# Substitutions in a minibinder against a DUF5615 protein

The target is a bacterial DUF5615 domain-containing protein.

Target sequence: MRILANENFPRNAVEALRLAGHDVVWIRMDSPGVTDEEVLARAIAEQRILFTFDKDFGELAYRVGLPSACGVVLFRIPMDSPVQVAERIVNLIATRMDWVGHFSVIDDTKVRIRALPGSQPSDANS

Starting binder sequence: QMNNYELLALILLRKFPGDPEAEALARSFLRRARRVRRAGRSMTPREFRAAYEEYKRFARRKAQ

Predicted structure:
Amino acid sequence: MRILANENFPRNAVEALRLAGHDVVWIRMDSPGVTDEEVLARAIAEQRILFTFDKDFGELAYRVGLPSACGVVLFRIPMDSPVQVAERIVNLIATRMDWVGHFSVIDDTKVRIRALPGSQPSDANS
Amino acid sequence: QMNNYELLALILLRKFPGDPEAEALARSFLRRARRVRRAGRSMTPREFRAAYEEYKRFARRKAQ
């Protein structure tokens, strides 16, 4: 899977995802200090699934609308141990294949796909 | 609701306020946004990647 991890994503999780064979770009090491809008624009342009713990990406995704070429996964799991968090993330994402085009919320051991309010195409305009 | 060209225009105007070159590029992206909307289609991934590369080149030049 092609993944973009935002700046504050856990290092052990980035490493574990790479060991599991995923293509991970990590903002902290690649492009530190960019805005959330720039992170989302890059995920769209490079066709990456954005992995984040930052719920503010939900509001941004509402304003942008997710194209079929990317997605957002919001992790809302306990941050108890860096190693256990990393293992949990790798295992949770392995349970599904349909991340593209969705805003997904992973809550403890559950995966929930959420439609964003207002994310549906507007009626014919102009 | 925001078209992806509109996202790039927003980024430009917020990051380079008052810069006439940034305003010109943002207007170019907004024209492209209107064109795809009027056509009733979504941007292709190739179209957005090309626009994103234009943004990156502009931002790099301004950081020098």

All structures and effects on binding described here come from computation, not experiment.

## Arginine in place of Tyr55

Problem: How does arginine in place of Tyr55, in the binder's helix 3, affect predicted affinity?

Solution: Predicted affinity decreases. Tyr55 hydrogen-bonds to target Glu38. Arginine could in principle pair with that acid, yet this design has no reliable pose, suggesting that opposite charge cannot replace the rigid ring and its hydroxyl.

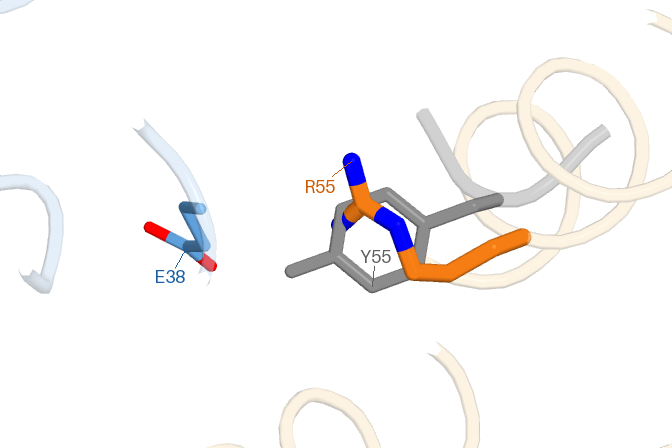
Arginine (orange) in place of Tyr55 (gray), with target Glu38 (blue). The close-ups each come from a single predicted structure, whose polar contacts are dashed; the discussion ignores those that don't recur across predictions.

## Glutamine in place of Arg38

Problem: What follows from glutamine in place of binder Arg38, in helix 2?

Solution: Predicted affinity is essentially unchanged, probably because neither side chain keeps contact with the target. The starting design remains the baseline.

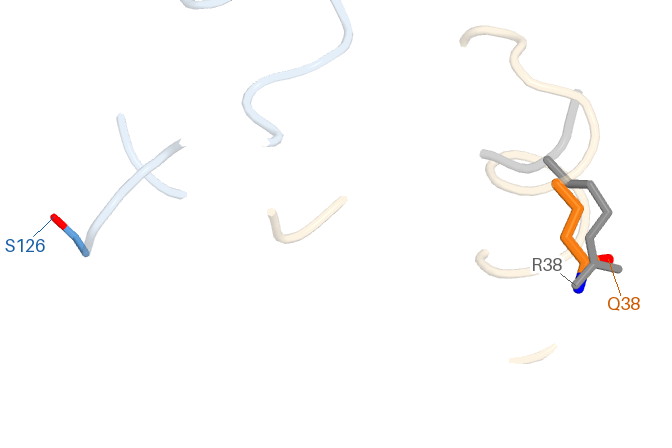
Glutamine in place of Arg38, with target Ser126.

## Asparagine in place of Phe48

Problem: How does asparagine fare in place of binder Phe48, in helix 3?

Solution: Predicted affinity increases greatly, and this design becomes the baseline. Phenylalanine lies against target Ala41, Ile44 and Ala45. Asparagine keeps only Ile44, while binder Pro45 gains contact with target Gln47. The smaller side chain may let the helix settle more comfortably.

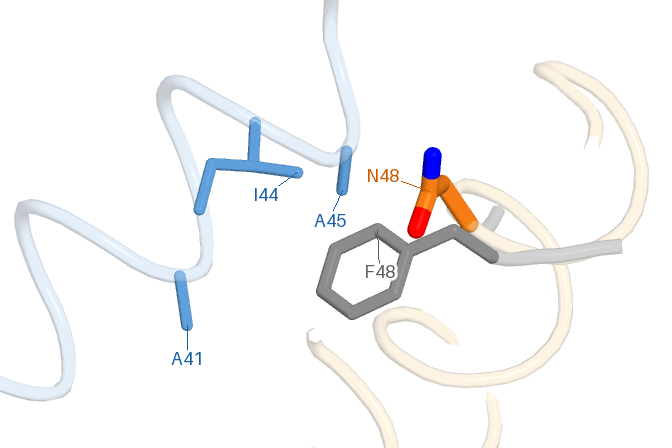
Asparagine in place of Phe48, with target Ala41, Ile44 and Ala45.

## Lysine in place of Arg14, tyrosine in place of Phe16

Problem: What happens with lysine at binder position 14 (helix 1) and tyrosine at 16 (a loop)?

Solution: Predicted affinity increases, and both substitutions enter the baseline. Lysine preserves the salt bridge to target Glu37 without arginine's close approach to target Arg63, possibly easing repulsion between positive charges. Neither residue at 16 makes lasting contact, but the substitutions' effects cannot be separated.

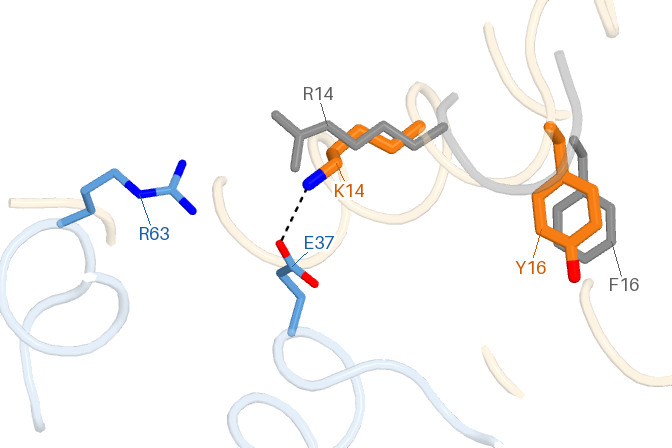
Lysine in place of Arg14 and tyrosine in place of Phe16, with target Glu37 and Arg63.

## Leucine in place of Pro45

Problem: What does leucine do in place of binder Pro45, in helix 3?

Solution: It decreases predicted affinity. Both residues touch target Gln47, and binder Asn4 even gains contact with target Ala41, so the contacts leave this loss unexplained.

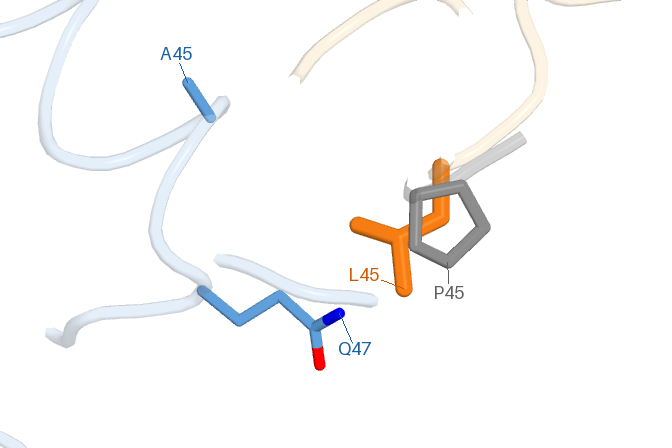
Leucine in place of Pro45, with target Ala45 and Gln47.

## Valine in place of Tyr52

Problem: How does valine compare with binder Tyr52, also in helix 3?

Solution: Predicted affinity decreases sharply. Tyrosine spreads across target Ala41, Arg42 and Ala45, whereas the valine design cannot be placed with confidence. Valine is probably too short to cover that surface, and its branching suits helices poorly.

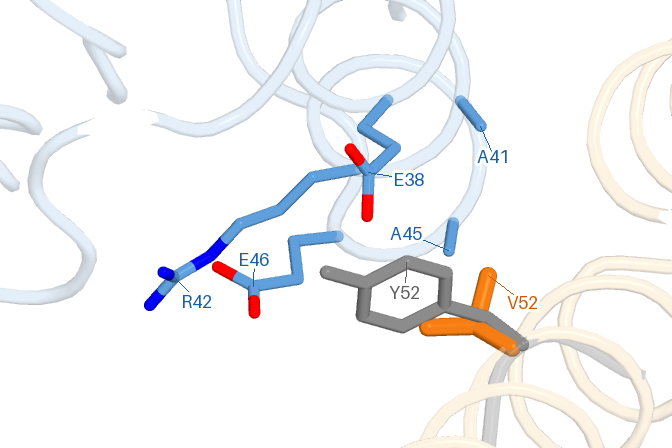
Valine in place of Tyr52, overlaid on the baseline pose, with target Glu38, Ala41, Arg42, Ala45 and Glu46.

## Histidine in place of Met2

Problem: What results from histidine in place of Met2, in the binder's N-terminal loop?

Solution: The result is a decrease in predicted affinity. Histidine still touches target Val64 but loses methionine's backbone hydrogen bond to target Arg63. Binder Asn4 gains packing and a hydrogen bond with target Ala41, apparently too little to compensate.

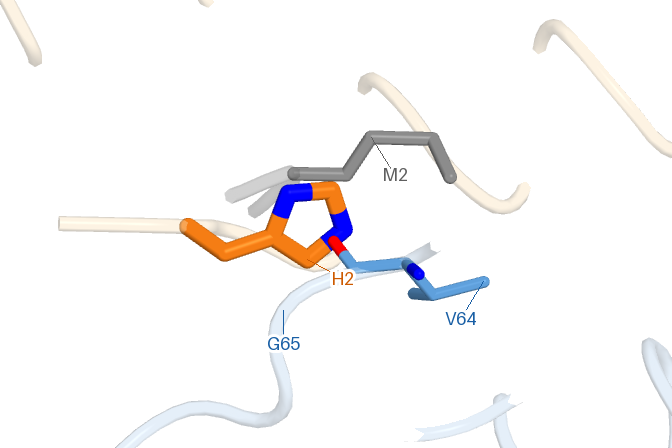
Histidine in place of Met2, the old binder overlaid on the new pose, with target Val64 and Gly65.

## Lysine in place of Leu7

Problem: How does lysine perform in place of binder Leu7, in helix 1?

Solution: Predicted affinity decreases greatly. Leucine nestles among target Glu37, Ala41 and Val64; with lysine, no dependable pose emerges. Despite the nearby acid, burying a charge against alanine and valine is likely costly.

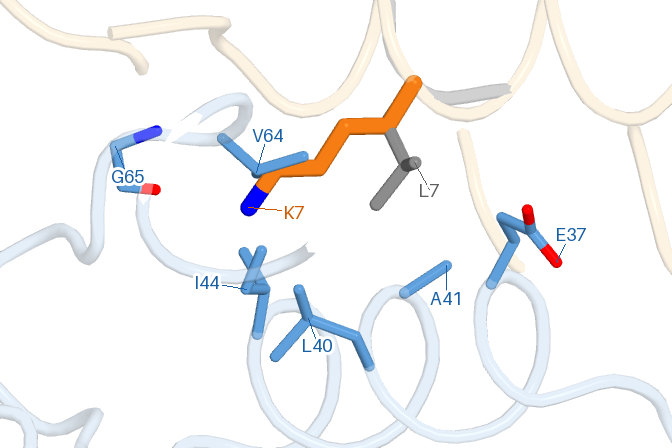
Lysine in place of Leu7, overlaid on the baseline pose, with target residues including Glu37, Ala41 and Val64.

## Glutamine in place of Met2

Problem: What happens with glutamine in place of the binder's loop residue Met2?

Solution: Predicted affinity decreases. As with histidine, contact with target Val64 survives, the backbone bond to target Arg63 disappears, and binder Asn4 engages target Ala41. Glutamine is about methionine's size, so hydrophobicity may be what holds this backbone in position.

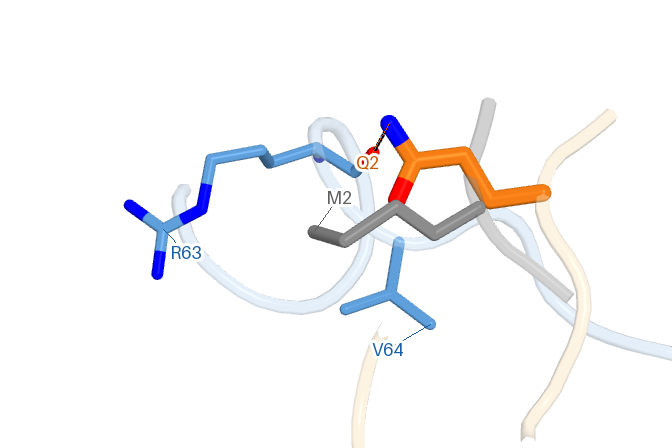
Glutamine in place of Met2, with target Arg63 and Val64.

## Histidine in place of Gln1, lysine in place of Ile11

Problem: How does the binder fare with histidine at its N-terminus and lysine at 11, in helix 1?

Solution: There is a large decrease in predicted affinity, and the pose becomes uncertain. Gln1 only grazes the target, while Ile11 rests against target Glu37 and Glu38. Losing that packing is the likelier cause, though neither substitution is isolated.

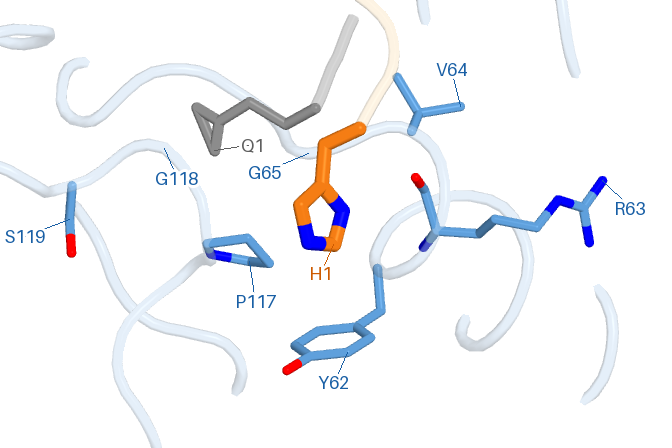
Histidine in place of Gln1, with target residues including Arg63, Val64 and Pro117.

## Arginine in place of Leu7, tyrosine in place of Leu8

Problem: What do arginine at 7 and tyrosine at 8 do together in the binder's helix 1?

Solution: They decrease predicted affinity steeply, leaving no convincing pose. Leu7 contacts target Glu37, Ala41 and Val64, while Leu8 merely brushes Ala41. Charge at 7 may again be responsible, but tyrosine's bulk could contribute.

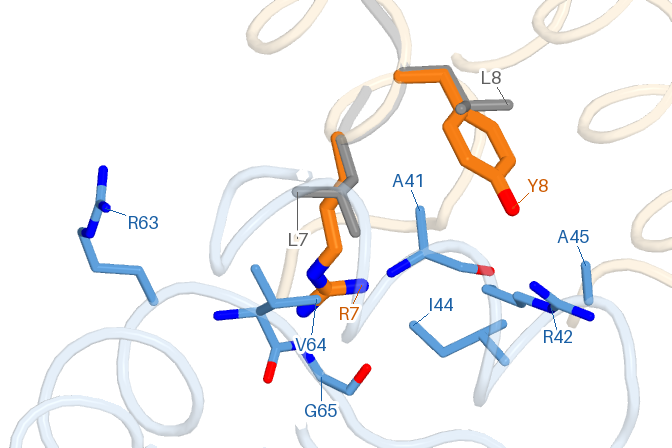
Arginine in place of Leu7 and tyrosine in place of Leu8, overlaid on the baseline pose, with target residues including Ala41 and Val64.

## Tyrosine in place of Lys14

Problem: What follows from tyrosine in place of binder Lys14, in helix 1?

Solution: Predicted affinity decreases greatly, and the binder's placement is unresolved. Neutral tyrosine cannot form the salt bridge to target Glu37 that lysine and arginine both make, suggesting that positive charge matters here.

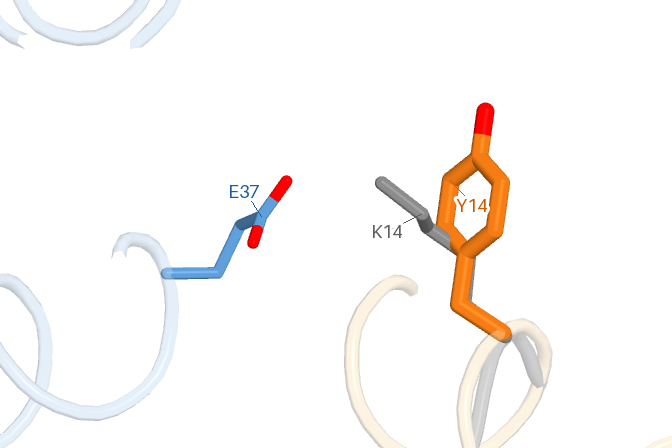
Tyrosine in place of Lys14, overlaid on the baseline pose, with target Glu37.

## Phenylalanine in place of Asn48

Problem: What happens when phenylalanine returns in place of binder Asn48, in helix 3?

Solution: Predicted affinity decreases sharply, mirroring the earlier gain. The ring regains target Ala41 and Ala45 alongside Ile44, so the extent of contact does not explain the outcome. Its bulk may fit awkwardly against this target helix.

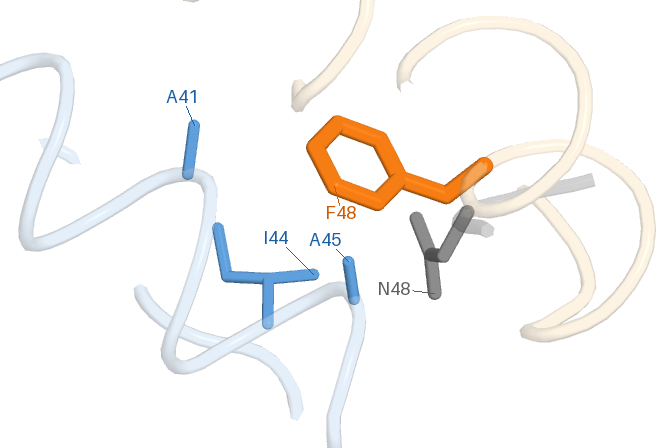
Phenylalanine in place of Asn48, with target Ala41, Ile44 and Ala45.

## Aspartate in place of Met2, histidine in place of Tyr55

Problem: How does aspartate at binder position 2 (loop) combine with histidine at 55 (helix 3)?

Solution: Predicted affinity decreases greatly, and the pose shifts. Aspartate leaves target Arg63 and Val64 for Pro67. Histidine only skims target Glu38, losing tyrosine's hydrogen bond and packing, and binder Lys15 stops packing there too. Both substitutions plausibly contribute.

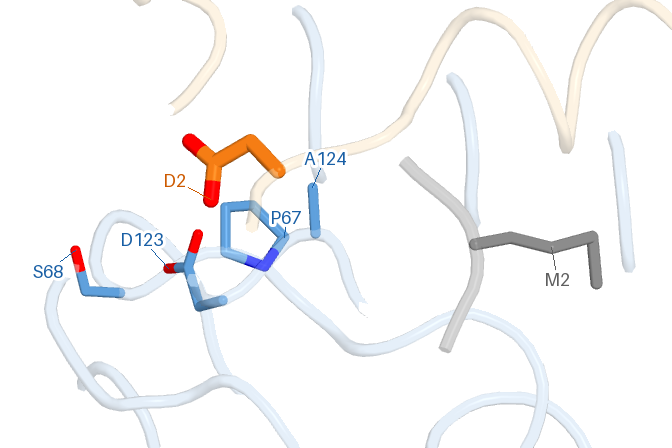
Aspartate in place of Met2, the old binder overlaid on the new pose, with target residues including Pro67 and Ser68.

## Histidine in place of Gln1, valine in place of Leu7

Problem: What results from histidine at the binder's N-terminus with valine at 7, in helix 1?

Solution: A large decrease in predicted affinity follows, with no trustworthy pose. Valine is hydrophobic but may be too short to span target Glu37, Ala41 and Val64 as leucine does. Gln1 makes only glancing contact, though histidine's share remains unknown.

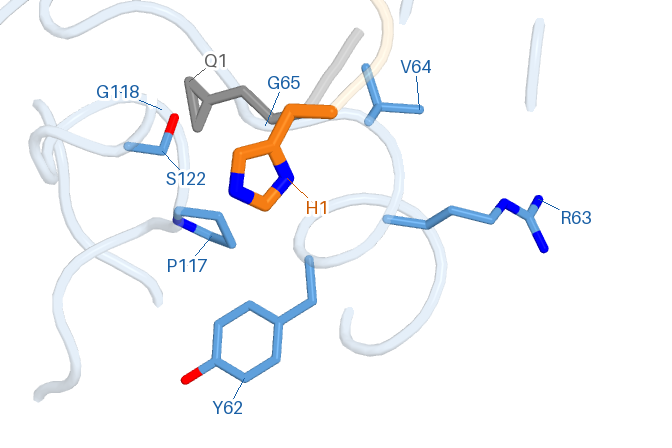
Histidine in place of Gln1, with target residues including Val64, Gly65 and Pro117.

## Leucine in place of Asn4

Problem: How does leucine fare in place of binder Asn4, in helix 1?

Solution: Predicted affinity increases, making this design the baseline. Asparagine touches target Ile44, and leucine reaches Ala41 as well. A hydrophobic side chain probably suits this nonpolar patch better than an amide.

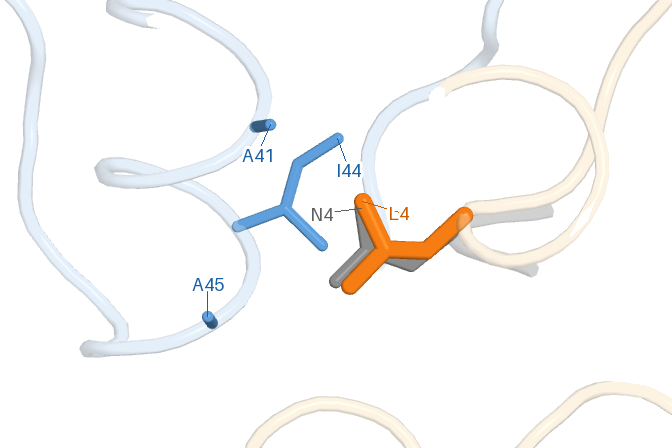
Leucine in place of Asn4, with target Ala41, Ile44 and Ala45.

## Methionine in place of Leu7

Problem: How does methionine compare with binder Leu7, in helix 1?

Solution: Predicted affinity holds about level, so the baseline keeps leucine. Methionine retains leucine's contacts and adds target Leu40, while binder Asn48 loses target Ile44. These changes may offset each other.

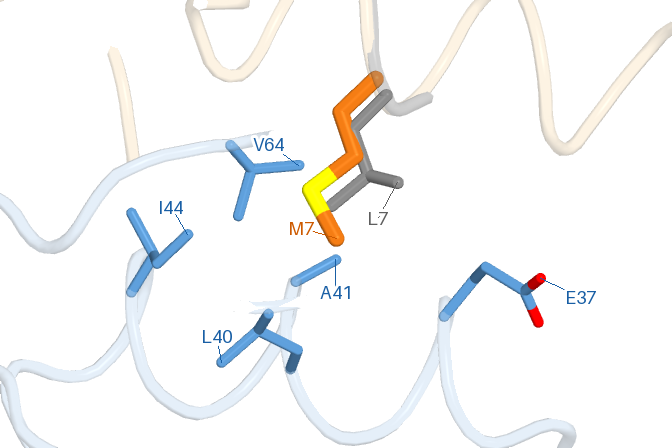
Methionine in place of Leu7, with target Glu37, Leu40, Ala41, Ile44 and Val64.

## Alanine in place of Leu7

Problem: What does alanine do in place of the same binder leucine?

Solution: It greatly decreases predicted affinity. Leucine's contacts with target Glu37, Ala41 and Val64 vanish. Alanine favors helices, so lost reach is a likelier cause than a weakened helix.

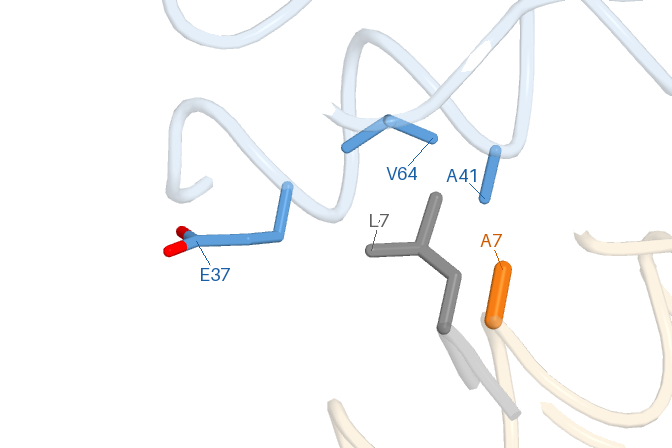
Alanine in place of Leu7, with target Glu37, Ala41 and Val64.

## Valine in place of Gln1

Problem: What happens with valine in place of Gln1, at the binder's N-terminus?

Solution: Predicted affinity hardly moves, and the baseline stands. Gln1 now rests on target Pro117, and valine does likewise, suggesting that this contact does not need the amide.

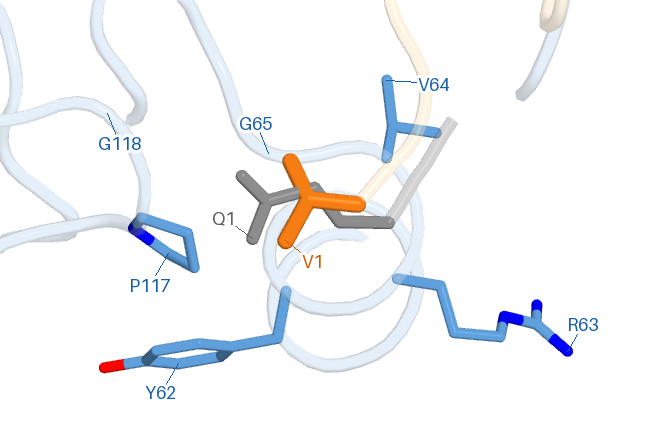
Valine in place of Gln1, with target residues including Pro117 and Gly118.

## The final design and what the predictions favor

The best design has leucine in place of Asn4, lysine in place of Arg14, tyrosine in place of Phe16 and asparagine in place of Phe48. Its predicted affinity is far above the starting design's, and its interface is modelled with confidence.

Final binder sequence: QMNLYELLALILLKKYPGDPEAEALARSFLRRARRVRRAGRSMTPRENRAAYEEYKRFARRKAQ

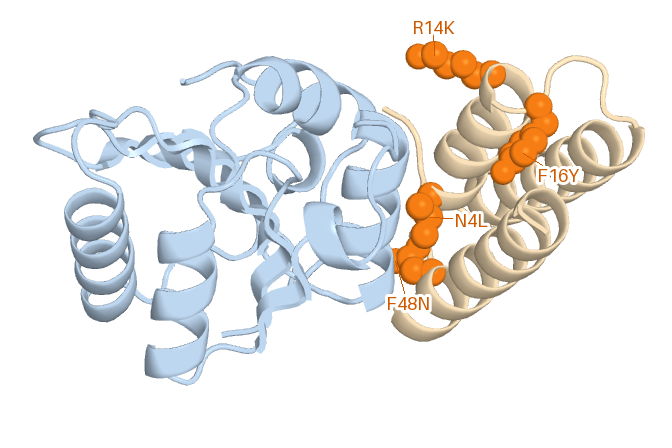
The final complex, with the target pale blue, the binder pale orange and the substituted side chains as orange spheres.

The predictions favor hydrophobic binder residues against target Ala41, Ile44 and Val64: leucine at 4, leucine or methionine at 7, and Met2, whose backbone also bonds to target Arg63. Binder Tyr52 covers target Ala41, Arg42 and Ala45. At target Glu37 and Glu38, the favored design combines packing from Ile11, salt bridges from Lys14 and Lys15, and a hydrogen bond from Tyr55.

In the binder, the predictions disfavor polar residues at 2, charged or short ones at 7, tyrosine at 14, valine at 52 and arginine at 55. At 48 they prefer small, polar asparagine to phenylalanine, even though the ring touches more of the target.